A protein surface that sets greasy side chains beside exposed backbone asks for two kinds of chemistry at once: a binder must cover the hydrocarbon without burying polar groups unpartnered. Small ribosomal subunit protein uS10 from the Parcubacteria group presents such a site to a nanobody, where a helix runs alongside its terminal strand. All structures and binding outcomes here are computed, not measured.

The target sequence: MAKETKSQKKKQDEKSKSDYTPRIRIKIKSYDYRVIDETLKEIISAVSRSGAKVVGPIFLPTVKRKYTVLRSSFVHKNSQDQFEKRIHNRLVDIMDFNHQTLEILRSLNLPAGVDVEIKM

The starting nanobody, numbered sequentially along its chain: QVQLQESGGGLVQAGGSLRLSCAASERIFNFAAMGWFRQGPGKEREFAAAISMIFPRTYYADSVKGRFTISRDNDKNTVYLQMNSLKPDDTAVYYCAATSSAGRRLYGKEDEYDYWGQGTQVTVSS

The nanobody's CDR1 and CDR2 loops cover the helix and neighboring hydrophobic residues, while CDR3 hydrogen-bonds to the strand. Each candidate modifies the working design, meaning the best so far. Residues belong to the nanobody unless labeled as the target's.

The first candidate has valine in place of Ser100, a CDR3 residue whose backbone hydrogen-bonds to that of target Met120. Its affinity is estimated to be lower than the starting design's. No reliable pose emerges, but valine's branching next to the backbone may crowd this pairing.

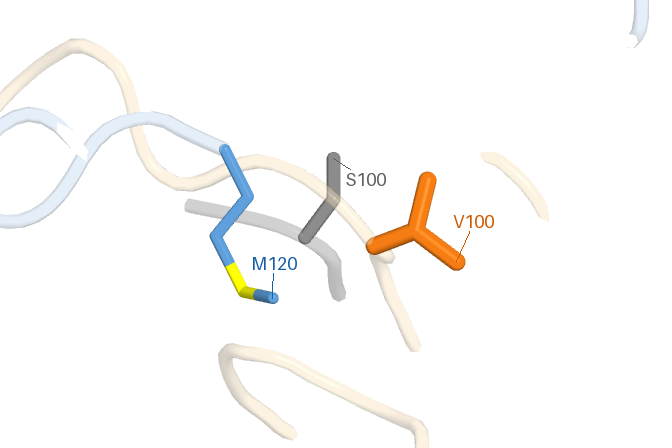
Valine in place of Ser100 beside target Met120, with the old side chain gray, the new one orange and target residues blue. Here and below, any dashes link polar atoms that lie close in one sampled model; the discussion ignores those that don't recur across predictions.

Next comes aspartate in place of Ser52, which grazes target Ile118 from CDR2. Predicted binding comes out far weaker. The complex cannot be modelled with confidence; a charge so near hydrophobic surface is probably costly to strip of water.

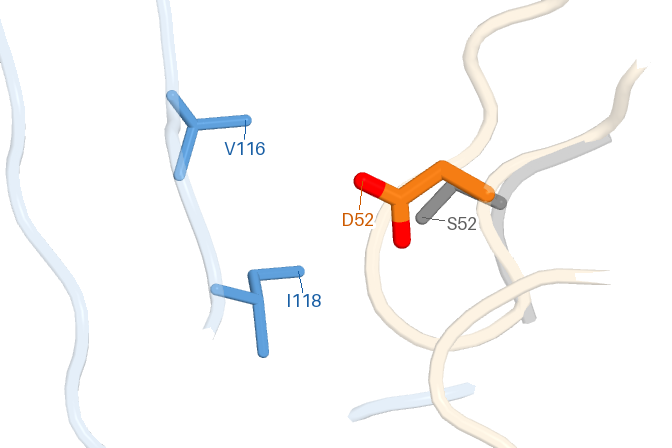
Aspartate in place of Ser52, overlaid on the earlier pose, with target Val116 and Ile118.

Two CDR2 swaps arrive together: alanine in place of Pro56, which rests on target Arg106, and serine in place of Arg57, which hydrogen-bonds to the backbone of target Pro111 and Val114. With both included, the binder is expected to underperform badly. Its placement is uncertain, and lost loop rigidity, lost hydrogen bonds or both could be responsible.

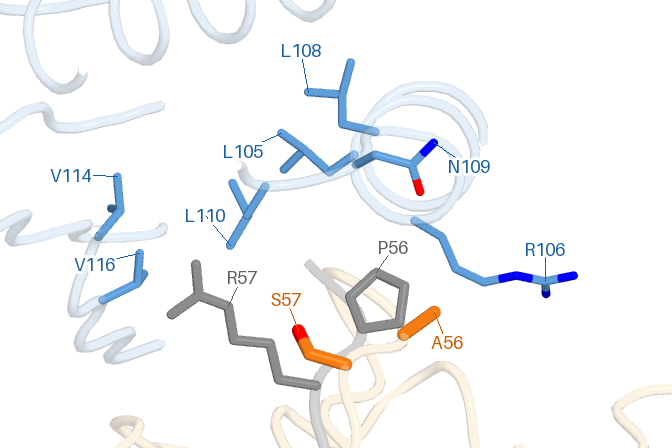
Alanine in place of Pro56 and serine in place of Arg57, near target Arg106, Leu110 and Val114.

Another pair puts tyrosine in place of Ile54, nestled in CDR2 against target Leu105, Ile118 and Met120, and leucine in place of Gly103, which skims target Val116 and Glu117 from CDR3. Estimated affinity is far below the working design's. There is no dependable structure, though either added bulk could plausibly obstruct a close fit.

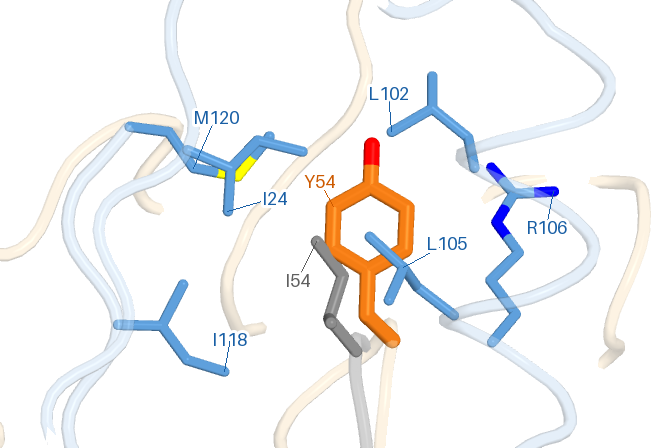
Tyrosine in place of Ile54, overlaid on the earlier pose, with target Leu105, Ile118 and Met120.

In CDR1, isoleucine goes in place of Phe29, which lies against target Arg106. Computed binding comes out much weaker. The geometry is unresolved, but an aromatic face may suit arginine's flat, charged group better than a branched aliphatic chain does.

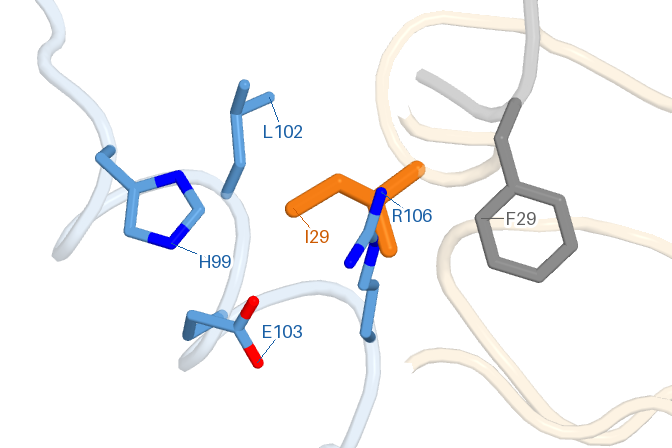
Isoleucine in place of Phe29, overlaid on the earlier pose, with target Leu102 and Arg106.

The same loop next takes serine in place of Ala32, whose methyl meets target Ile118 and Met120. This binder is predicted to trail the working design by a wide margin. No convincing pose results; the hydroxyl probably lacks a partner between these nonpolar side chains.

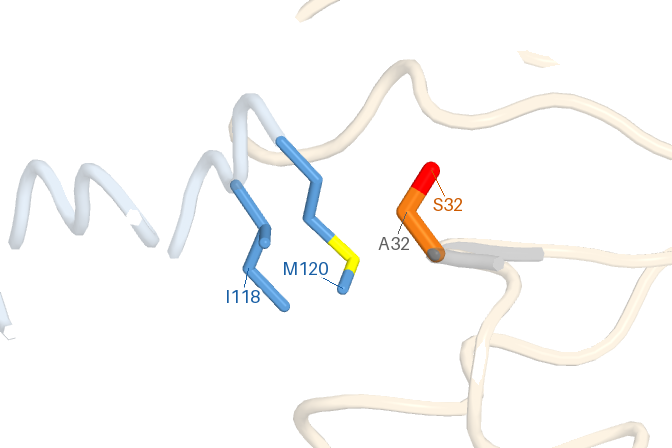
Serine in place of Ala32, overlaid on the earlier pose, with target Ile118 and Met120.

A CDR3 candidate combines glutamine in place of Ser101, which brushes target Ile118 and Lys119, with lysine in place of Glu112, which has no lasting target contact. Its affinity is estimated to be higher, and both swaps enter the working design. Gln101 still only brushes those residues and Lys112 finds no steady partner, so the contacts neither explain the gain nor assign the credit.

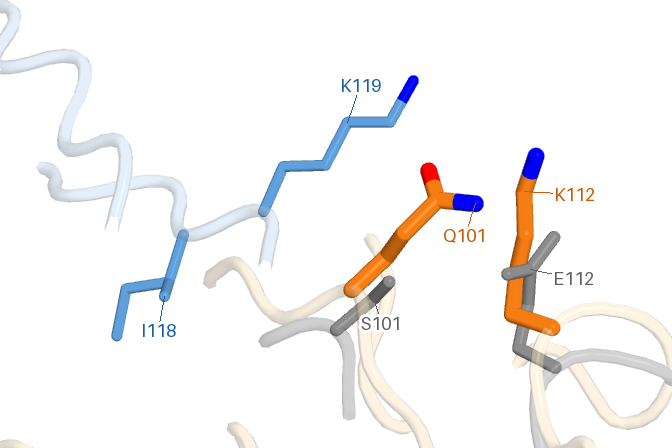
Glutamine in place of Ser101 and lysine in place of Glu112, with target Ile118 and Lys119.

Now arginine goes in place of Phe55 in CDR2, and serine in place of Arg104 in CDR3. The phenylalanine occupies a pocket formed by target Ile26, Ile43, Leu105, Leu110, Val116 and Ile118, while Arg104 leans on target Asp115. Modelled binding comes out far weaker. Without a trustworthy pose, the likely causes are a charge forced into the greasy pocket, a charge removed from beside the aspartate, or both.

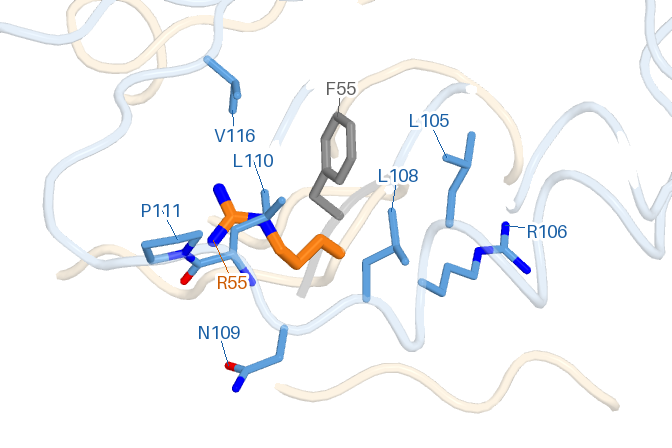
Arginine in place of Phe55, overlaid on the earlier pose, with target Leu105, Leu110 and Val116.

Glycine in place of Phe55 removes the side chain from that same pocket. With this swap, the binder is expected to underperform the working design. Gly55 makes backbone hydrogen bonds with target Leu105 and Arg106, and among other rearrangements Asn30 loses its hold on target Leu102 and Arg106. The new bonds apparently cannot compensate for an empty pocket.

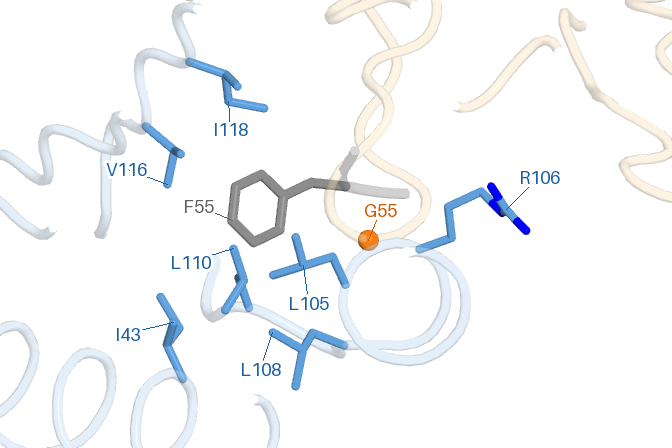
Glycine in place of Phe55, with target Ile43, Leu105, Arg106 and Leu110.

Leucine in place of Phe55 offers the pocket a smaller, aliphatic occupant. Estimated affinity is higher, and Leu55 is carried forward. It keeps the ring's partners except target Ile43; meanwhile Pro56 gains contact with target Leu110, and Ile54 loses target Leu105. Leucine may fit more comfortably while still burying the hydrocarbon that glycine lacks.

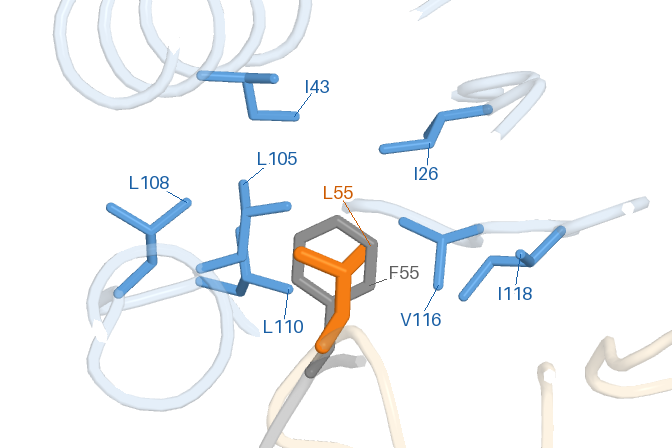
Leucine in place of Phe55, among target Ile26, Leu105, Leu110, Val116 and Ile118.

Back in CDR3, leucine goes in place of Ser100, the backbone partner of target Met120. Predicted binding comes out stronger, and the working design adopts Leu100. The hydrogen bond persists and no new contact explains the gain. Perhaps leucine, branching one carbon farther out than valine, adds nonpolar bulk without crowding the backbone.

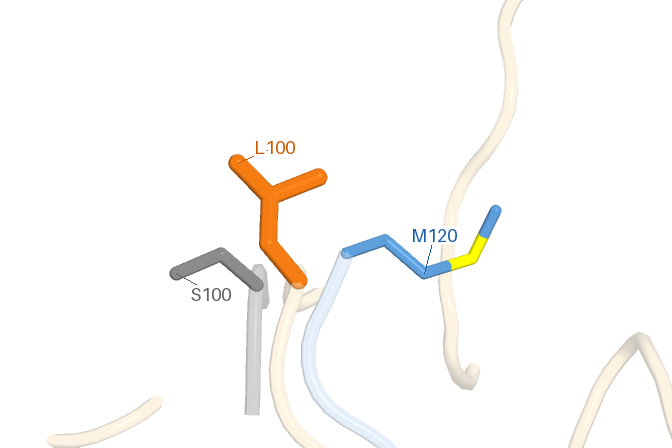
Leucine in place of Ser100, beside target Met120.

Valine in place of Leu100 then alters the same residue paired with target Met120. This binder is predicted to fall far short of the working design. The backbone bond survives, Phe29 picks up target His99 and Leu102, Arg104 settles against target Asp115, and Asn30 leaves target Leu102. Valine has now lost to both serine and leucine, suggesting a problem of shape more than size.

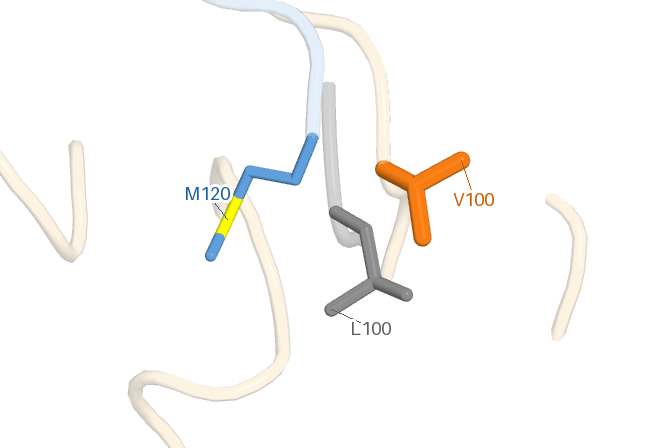
Valine in place of Leu100, beside target Met120.

Lysine in place of Arg104 changes the cation in a salt bridge with target Asp115. The variant's affinity is estimated to be far lower. Lys104 still touches the aspartate, but the salt bridge is gone. Charge alone seems insufficient: arginine reaches farther, and its planar tip can donate paired hydrogen bonds to a carboxylate.

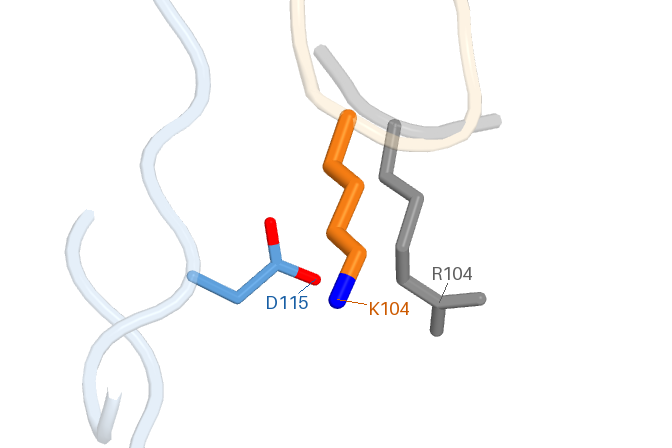
Lysine in place of Arg104, beside target Asp115.

In CDR2, glutamate goes in place of Met53, which has only glancing contact with target Arg106. Computed binding comes out much weaker. No reliable pose shows why. A nearby arginine does not guarantee a salt bridge, and methionine may be supporting the loop's shape.

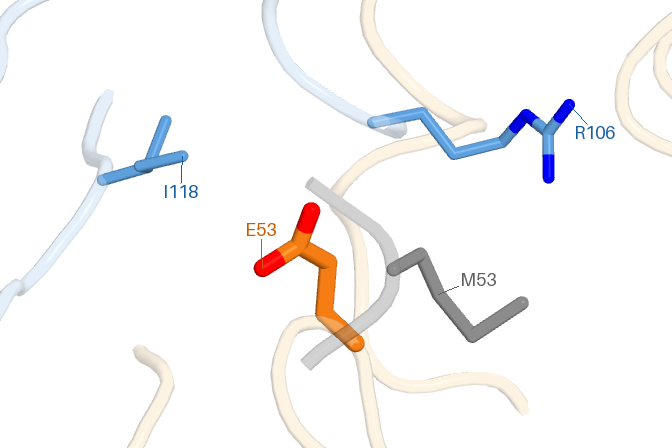
Glutamate in place of Met53, with target Arg106 and Ile118.

The next candidate pairs phenylalanine in place of Leu55 with serine in place of Arg57. Leu55 now contacts target Ile26, Leu108, Leu110 and Ile118 and shares a backbone hydrogen bond with target Leu105. Arg57 lies on target Leu110 and bonds to the backbone of target Leu110, Pro111 and Val114. With both swaps, the binder is expected to underperform severely. The pose shifts, and although Phe55 refills the pocket, Ser57 holds nothing steadily. Phenylalanine has already fared worse than leucine, and losing arginine's bonds probably adds to the cost.

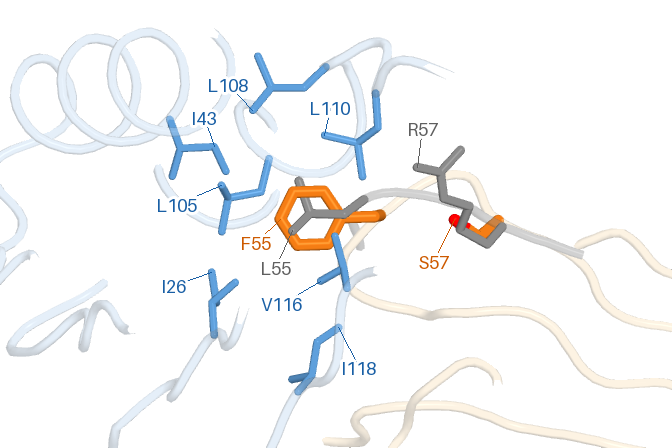
Phenylalanine in place of Leu55 and serine in place of Arg57, with target Ile26, Leu105, Leu110 and Ile118.

Lysine in place of Arg57 changes only the side chain gripping that target loop. Estimated affinity is lower than the working design's. Lys57 still lies on target Leu110 but keeps only the hydrogen bond to target Val114, and the nanobody's Arg105 comes near the like-charged target Lys29. A single ammonium group probably cannot span the loop's carbonyls as arginine does.

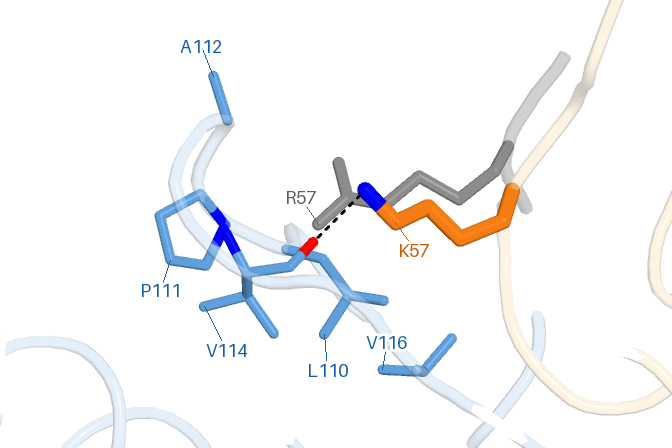
Lysine in place of Arg57, with target Leu110, Pro111 and Val114.

Another candidate has leucine in place of Tyr59, which grazes target Val116 from CDR2, and tryptophan in place of Leu100, the partner of target Met120. Predicted binding comes out weaker. Leu59 has no steady contact, while Trp100 retains the backbone bond. Tryptophan may be too bulky or the tyrosine may be missed; the pair cannot distinguish these.

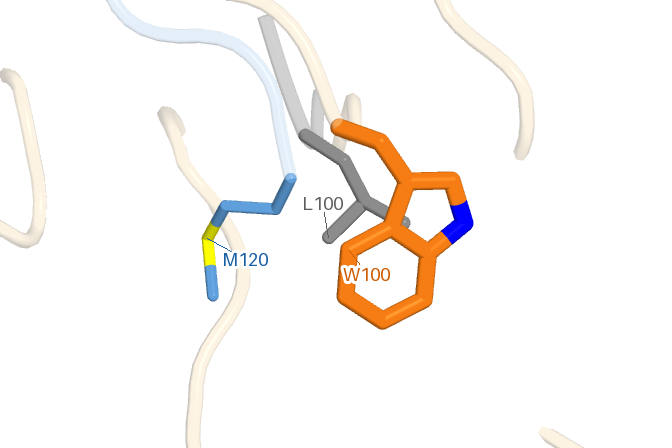
Tryptophan in place of Leu100, beside target Met120.

The best design overall therefore carries Leu55, Leu100, Gln101 and Lys112. It is predicted to bind far better than the start, with a confidently modelled interface in which Gln101 rests against target Lys119.

Its sequence: QVQLQESGGGLVQAGGSLRLSCAASERIFNFAAMGWFRQGPGKEREFAAAISMILPRTYYADSVKGRFTISRDNDKNTVYLQMNSLKPDDTAVYYCAATLQAGRRLYGKEDKYDYWGQGTQVTVSS

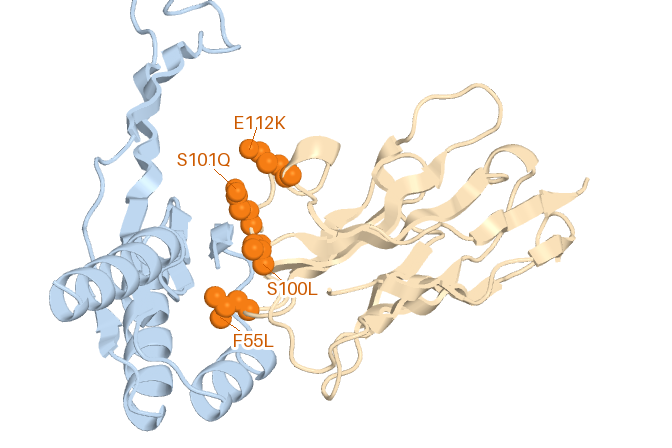
The final complex, with the target pale blue, the nanobody pale orange and the changed side chains as orange spheres.

For this target, the predictions favor a closely fitted nonpolar core: leucine at 55 in the pocket, isoleucine at 54 beside it, and alanine at 32 against target Ile118 and Met120. Around that core they favor arginine at 57 for the target loop's backbone and at 104 for target Asp115, with Phe29 and Met53 retained. Along the strand, Leu100 and Ala102 pair backbone to backbone with target Met120 and Ile118, while Gln101 and Lys112 are supported only as a pair. The predictions disfavor emptying the pocket, placing polar or acidic groups at 32, 52 or 53 beside the core, using valine at 100, and treating lysine as interchangeable with either arginine.